# Changes to a minibinder against a ricin B-like lectin

The target was a ricin B-like lectin from Hexamita inflata, or possibly one domain of it.

Target sequence: MFRIIHTKSGLCLKPLSHDLNSKFALFEVTGSDDELYSTNDTHFIHERSKLVVSVNKMKELELHGFKKYNPKQKWTVEGDYIVNSFFDENIQENMVVCANGGNEQEKFRIQQC

Starting minibinder sequence: MFTYRKIDEKDGDSAYEVYDDAGDPVRHVLLDAGGEISGQLLWEAPASMSPEAARARRREIRERYRAEMEAVFARIRAERAQ

Backbone model:
Amino acid sequence: MFRIIHTKSGLCLKPLSHDLNSKFALFEVTGSDDELYSTNDTHFIHERSKLVVSVNKMKELELHGFKKYNPKQKWTVEGDYIVNSFFDENIQENMVVCANGGNEQEKFRIQQC
Amino acid sequence: MFTYRKIDEKDGDSAYEVYDDAGDPVRHVLLDAGGEISGQLLWEAPASMSPEAARARRREIRERYRAEMEAVFARIRAERAQ
């Protein structure tokens, strides 16, 4: 179980609701279990909803149903960045993926619980 | 030139593993129930490589084999129509 932390702010990635197609935002850590994720190496499974962190065609982070081979739901941690396998772009603090030059707004870390 | 095989089928989705001319796995491809195709490059960046270099290398690989992958996607679509 882990949190996904925006390094600059210390805020955690959390869905706005536990429903399909919910968007994400950054929130203060409270210890609630809706801040927690697990992984099968490629997907980030939101533990409360059992949905996964995905990206829609507009490059916005969304909760979607698990699809093992859907690259929009697959992520790789590369140094300080969390990279979407379909877009080959990093999570940003405004809850999209975007290609950029490695600024502080796109630095995230995995916080084991 | 590139070959492929179905590796999973669930909820109307079909997943494929794609092999290059040397027989090495190079992509996973999802054909979803709605007919959309999505591919994932299987190349993994070495731990010593910067994120920027890794992104450039993935772009280069995708560009190098674009025609081969387009042919694979067309074959997969044709196979589903049958």

All structures and outcomes described here were computed, and none was tested by experiment.

## Trial 1: p.His28Asp

The change p.His28Asp was predicted to destabilize binding relative to the incumbent, the best design so far, which was initially the starting sequence. Binder His28, in the third strand, had packed against target Tyr69, whereas the variant could not be placed reliably on the target. A short, charged aspartate was probably a poor substitute for a ring beside this aromatic side chain.

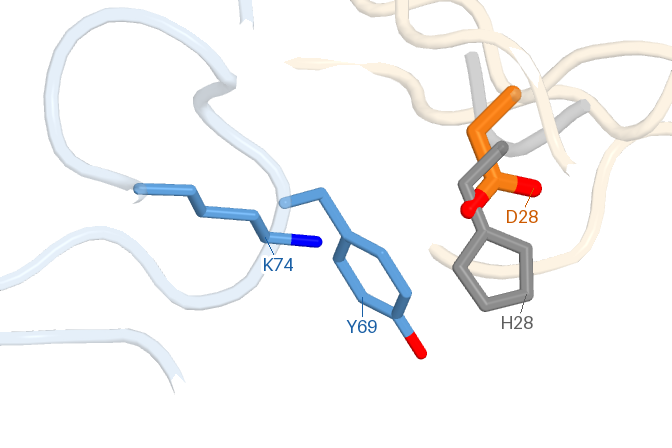
The change p.His28Asp near target Tyr69 and Lys74, with the old side chain in gray, the new one in orange and target residues in blue. In every panel, a dashed line is a polar contact in that particular model; only those that persist from model to model count as bonds in the text.

## Trial 2: p.Pro51Ile/p.Arg58Trp

Following p.Pro51Ile/p.Arg58Trp, the target was expected to be bound far worse than by the incumbent. In the binder's first helix, Pro51 had rested against target Glu78, while Arg58 had formed salt bridges with target Glu78 and Asp88. No dependable arrangement emerged for the variant. Losing the positive charge beside these acids was a plausible cause, although the trial could not separate the two changes.

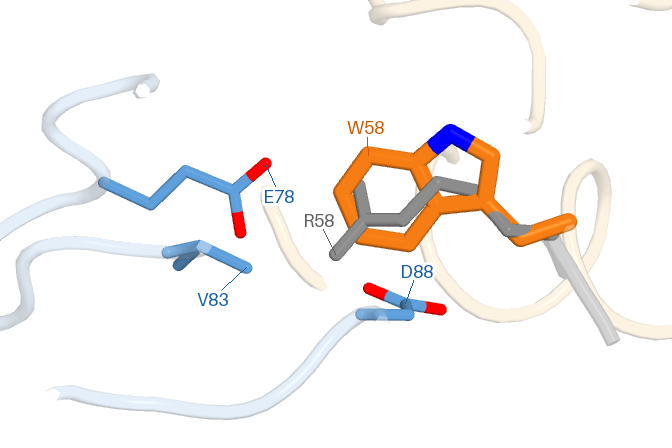
The change p.Arg58Trp near target Glu78, Val83 and Asp88, with the variant laid onto the earlier design's pose.

## Trial 3: p.Ala15Ile/p.Leu30Val

For p.Ala15Ile/p.Leu30Val, the model indicated impaired binding. Binder Ala15, in the second strand, had lain against target Tyr69, and binder Leu30, in the third, against the neighbouring Asn70. The variant's position on the target was uncertain. Isoleucine may have crowded the tyrosine, or the shorter valine may have fallen short of this target loop.

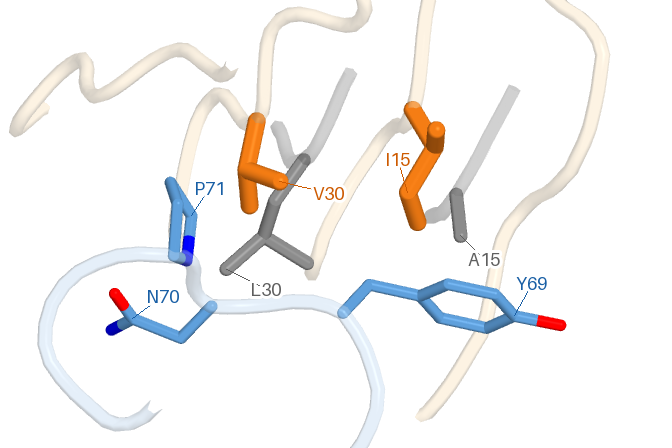
The changes p.Ala15Ile/p.Leu30Val near target Tyr69, Asn70 and Pro71.

## Trial 4: p.Gly39Met/p.Arg58Asn

Taken as a whole, the p.Gly39Met/p.Arg58Asn variant was predicted to bind less tightly than the incumbent. Binder Gly39, in the fourth strand, had only grazed target Pro71 and Phe86. At binder position 58, a short, neutral asparagine could not reproduce the salt bridges to target Glu78 and Asp88. The complex was not modelled with confidence, and the methionine's contribution remained unknown.

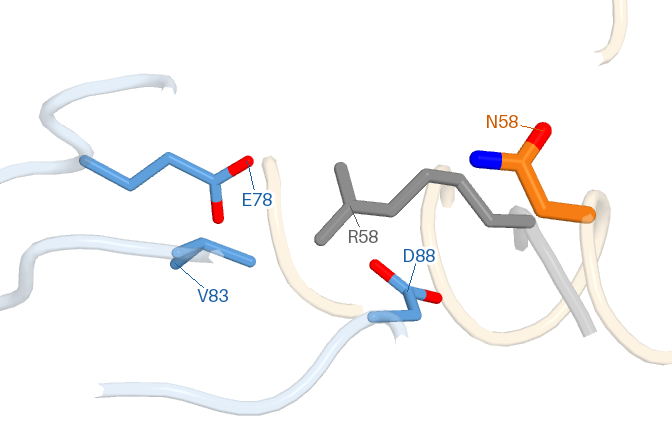
The change p.Arg58Asn near target Glu78, Val83 and Asp88.

## Trial 5: p.Ala15Phe

Given p.Ala15Phe, the model expected diminished binding. The binder's small alanine had fitted against target Tyr69, but phenylalanine yielded no reliable placement. Together with the earlier isoleucine variant, this suggested that position 15 had little spare room, even for a ring that might otherwise stack on tyrosine.

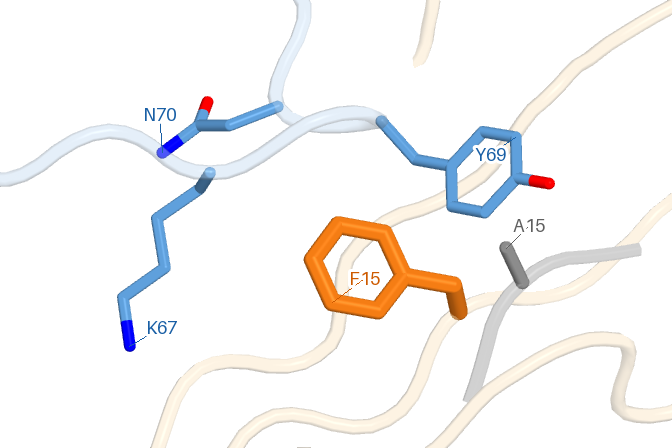
The change p.Ala15Phe near target Lys67, Tyr69 and Asn70.

## Trial 6: p.Glu44Gln

With p.Glu44Gln, predicted binding improved relative to the incumbent, and the change was carried forward. Position 44 lay in a binder loop, where neither glutamate nor glutamine made lasting contact with the target. The change removed a negative charge while preserving side-chain size, but the contacts did not explain the gain.

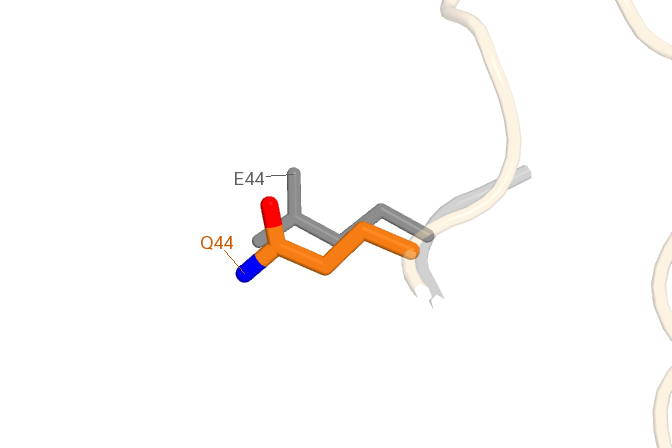
The change p.Glu44Gln, with no target residue close enough to be drawn.

## Trial 7: p.Glu36Arg

The change p.Glu36Arg was computed to be destabilizing for binding. Binder Glu36, in the fourth strand, had formed a salt bridge with target Lys72, whereas arginine found no regular partner. Reversing the charge removed an attraction to the lysine, which may have mattered in this version of the interface.

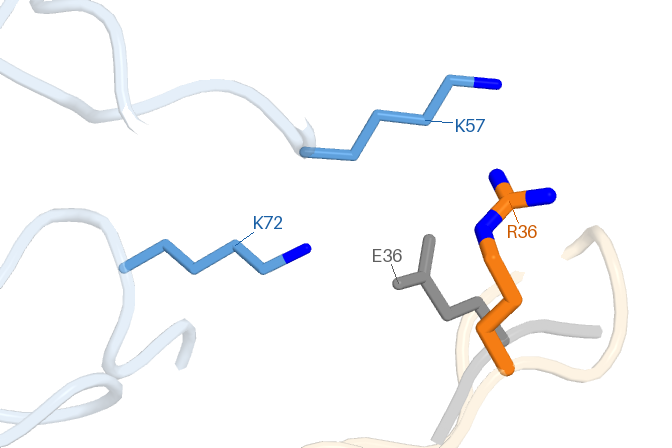
The change p.Glu36Arg near target Lys57 and Lys72.

## Trial 8: p.Arg58Trp

Following p.Arg58Trp, the target was expected to be bound far worse than by the incumbent. Binder Arg58 had paired with target Glu78 and Asp88, and without it the model again failed to settle on a complex. This time Pro51 was intact in the binder, so tryptophan alone was sufficient for a large predicted loss. Its bulky, neutral ring was presumably ill suited to a site between carboxylates.

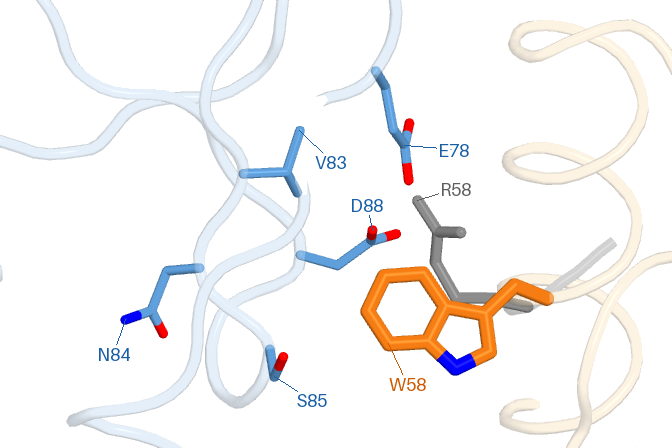
The change p.Arg58Trp near target Glu78, Val83, Asn84, Ser85 and Asp88.

## Trial 9: p.Ser38Trp

For p.Ser38Trp, the model indicated impaired binding. Binder Ser38, in the fourth strand, had packed against target Pro71 and Phe86. Tryptophan kept the contact with Phe86 but exchanged Pro71 for Lys72, and the salt bridge from binder Glu36 to that lysine disappeared. The large ring appeared to gain its new contact at the expense of existing ones.

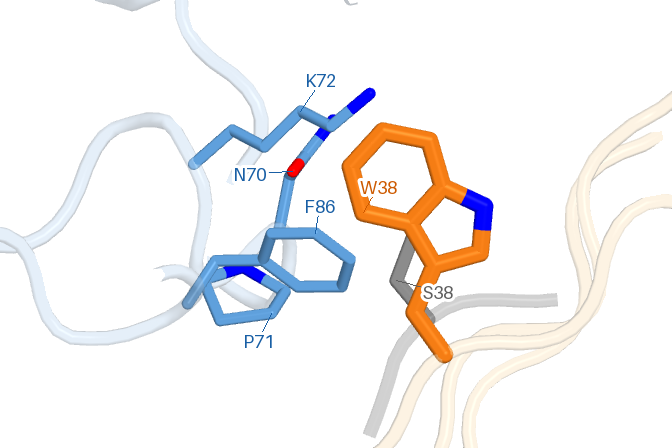
The change p.Ser38Trp near target Asn70, Pro71, Lys72 and Phe86.

## Trial 10: p.Gly39Pro

Taken alone, p.Gly39Pro was predicted to make binding far tighter, and the variant became the incumbent. Where the binder's glycine had merely brushed target Pro71 and Phe86, proline packed against Phe86. Its ring offered a compact nonpolar surface to the aromatic side chain. By restricting a flexible backbone, it may also have held the fourth strand in a shape suited to the target.

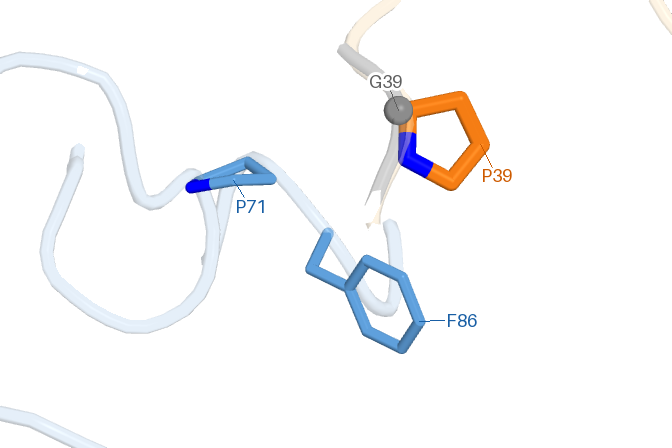
The change p.Gly39Pro near target Pro71 and Phe86.

## Trial 11: p.Leu30Phe/p.Arg55Phe

Given p.Leu30Phe/p.Arg55Phe, the model expected improved binding, and both changes were retained. In the incumbent, binder Leu30 had contacted target Tyr69 and Asn70, and phenylalanine extended this coverage to Lys67 and Pro71. In the first helix, binder Arg55 had packed against target Asn100, while its replacement also reached Val83 and Asp88.

Binder Pro51 lost its contact with target Glu78. The broader packing of the flat aromatic rings probably outweighed that loss, but the gain could not be assigned to either change individually.

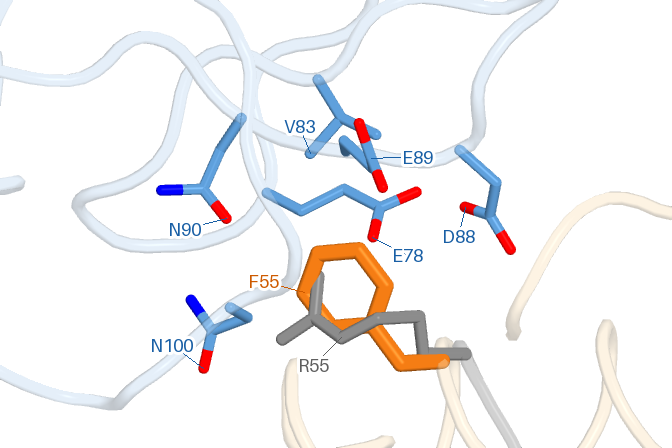
The change p.Arg55Phe near target Glu78, Val83, Asp88, Glu89, Asn90 and Asn100.

## Trial 12: p.Gln40Lys

With p.Gln40Lys, predicted binding remained about the same, and the incumbent was kept. Binder Gln40, in the fourth strand, had packed against target Pro71, Lys74 and Ser85 and formed a hydrogen bond with Lys74. Lysine preserved the packing without that bond, suggesting that a long side chain occupying this space mattered more than the amide group.

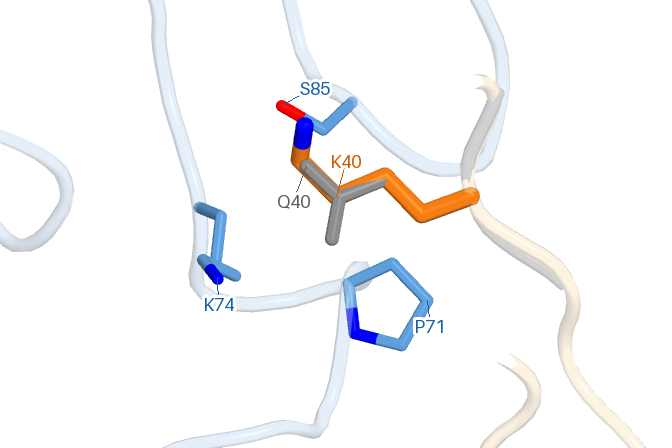
The change p.Gln40Lys near target Pro71, Lys74 and Ser85.

## Trial 13: p.Phe55Ala/p.Arg62Tyr

The combination p.Phe55Ala/p.Arg62Tyr was predicted to destabilize binding. Alanine at binder position 55 no longer reached target Val83, Asp88 or Asn100. Further along the helix, binder Arg62 had packed against Asp88 and formed a salt bridge with it, whereas tyrosine made only marginal contact. Both packing and charge pairing were therefore lost around the same target aspartate, and either could have contributed.

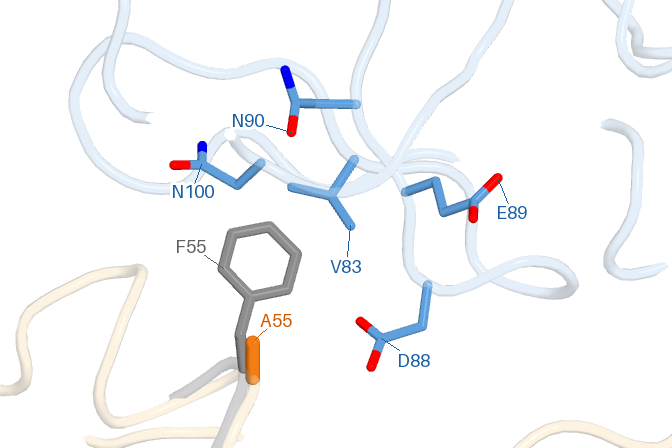
The change p.Phe55Ala near target Val83, Asp88, Glu89, Asn90 and Asn100.

## Trial 14: p.Arg58Met

Following p.Arg58Met, the target was expected to be bound worse than by the incumbent. Methionine still packed against target Asp88 but could not form salt bridges with it or with Glu78. Binder Pro51 regained contact with Glu78, while binder Phe55 and Arg62 ceased to pack against Asp88. A long, flexible side chain thus seemed to replace only part of what arginine supplied.

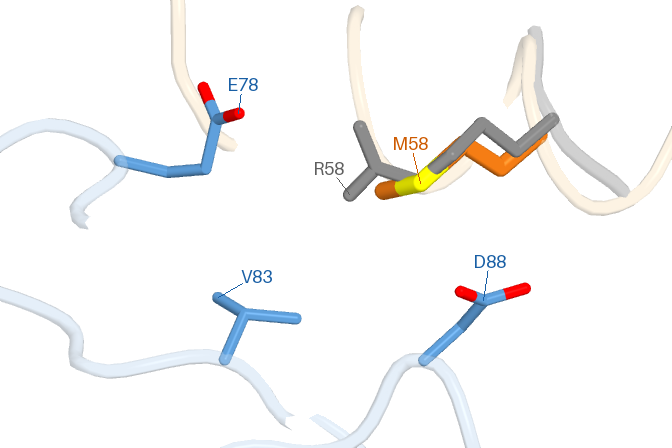
The change p.Arg58Met near target Glu78, Val83 and Asp88.

## Trial 15: p.Glu36Arg

For p.Glu36Arg, now applied to the updated incumbent, the model indicated essentially unaltered binding, and the change was not adopted. Binder Glu36 had by this stage formed salt bridges with target Lys57 and Lys72, and arginine again made no sustained contact. The same change had been unfavorable in trial 7. Packing acquired since then may have made these bridges dispensable, although the local contacts did not explain the difference.

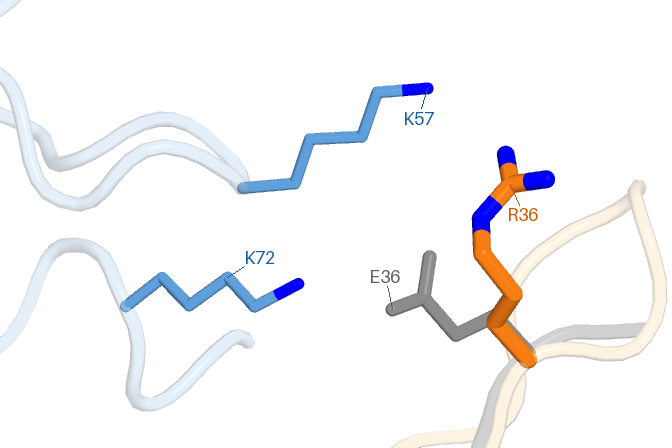
The change p.Glu36Arg near target Lys57 and Lys72.

## Trial 16: p.Arg58Ala

On its own, p.Arg58Ala was predicted to make binding far weaker than that of the incumbent. Alanine lost both the salt bridges to target Glu78 and Asp88 and the packing against Asp88. Methionine, which kept that packing, had incurred a smaller penalty. The comparison suggested that the binder's arginine contributed through its length as well as its charge.

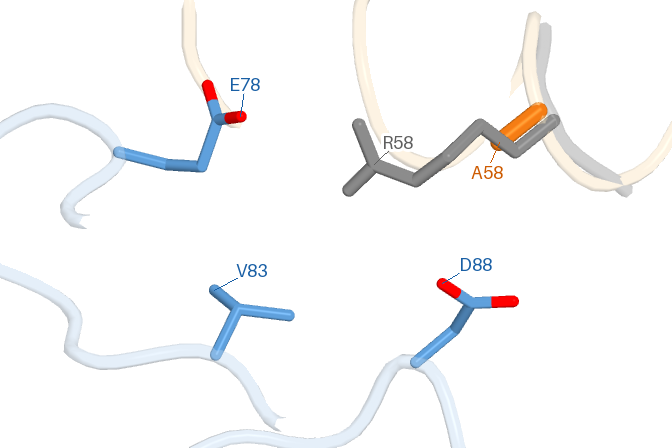
The change p.Arg58Ala near target Glu78, Val83 and Asp88.

## Trial 17: p.Pro39Leu/p.Arg58Thr

Given p.Pro39Leu/p.Arg58Thr, the model expected greatly diminished binding. The binder shifted on the target, and leucine only skimmed target Ser85 where proline had packed against Phe86. Threonine kept none of the arginine's contacts with target Glu78 and Asp88, and binder Phe55 also parted from Asp88. The result resembled that of alanine at position 58, so the cost of removing the proline could not be isolated.

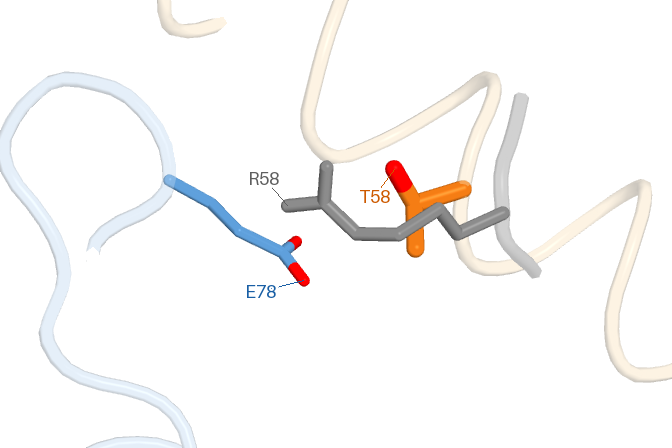
The change p.Arg58Thr near target Glu78, with the old binder laid onto the new pose.

## Trial 18: p.Ser38Gly

With p.Ser38Gly, predicted binding deteriorated relative to the incumbent. The binder's serine had sat against target Pro71 and Phe86, with which glycine retained only faint contact. Glycine may also have loosened the strand. Since tryptophan had likewise been unfavorable, this position appeared to suit a small side chain that filled the space without disturbing its neighbours.

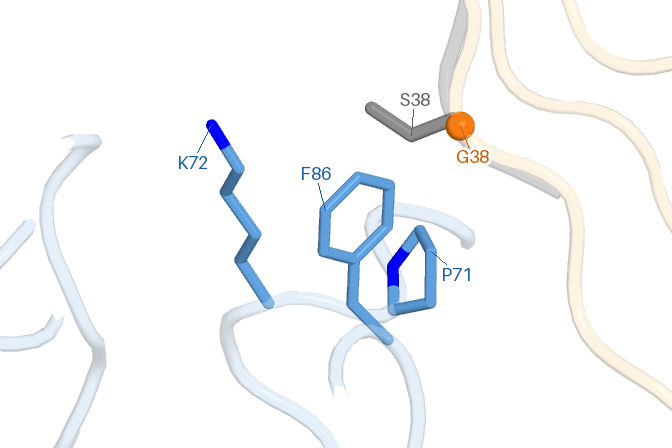
The change p.Ser38Gly near target Pro71, Lys72 and Phe86.

## The resulting design

The best design overall was that of trial 11, carrying p.Leu30Phe/p.Gly39Pro/p.Glu44Gln/p.Arg55Phe. It was predicted to bind far better than the starting design, and its interface was modelled with confidence.

Final minibinder sequence: MFTYRKIDEKDGDSAYEVYDDAGDPVRHVFLDAGGEISPQLLWQAPASMSPEAAFARRREIRERYRAEMEAVFARIRAERAQ

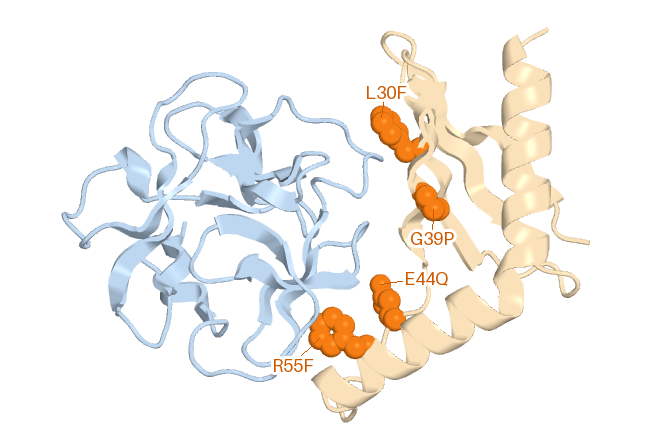
The whole final complex, with the target in pale blue, the binder in pale orange and the side chains that differ from the start as orange spheres.

## What the predictions favored for this target

At target Glu78 and Asp88, the predictions favored a long, positively charged side chain from the binder's first helix. Every variant lacking binder Arg58 fared worse, including the single changes to tryptophan, methionine and alanine. Binder Arg62 also paired with Asp88, and binder Phe55 covered target Val83, Asp88 and Asn100, although these positions were altered only in combination with other changes.

Along the target loop from Lys67 to Pro71, the favored binder presented an aromatic ring at position 30, with His28 and a small Ala15 against target Tyr69. Aspartate at position 28 and bulk at position 15 were disfavored. Binder Ile7 and Asp8 also touched Tyr69, and Asp13 paired with target Lys67, but none of these binder residues was varied.

Around target Pro71 and Phe86, the predictions favored a compact fit: serine at binder position 38, in preference to glycine or tryptophan, and proline at position 39, the only single change to bring a large gain. Binder position 40 accepted glutamine or lysine. Glutamate at position 36 was the safer choice opposite target Lys57 and Lys72, though it became dispensable in the improved design, and glutamine at position 44 was preferred for reasons the contacts did not reveal. Overall, the predictions favored adding closely fitting rings where the target left room, while preserving the arginine between its acidic residues.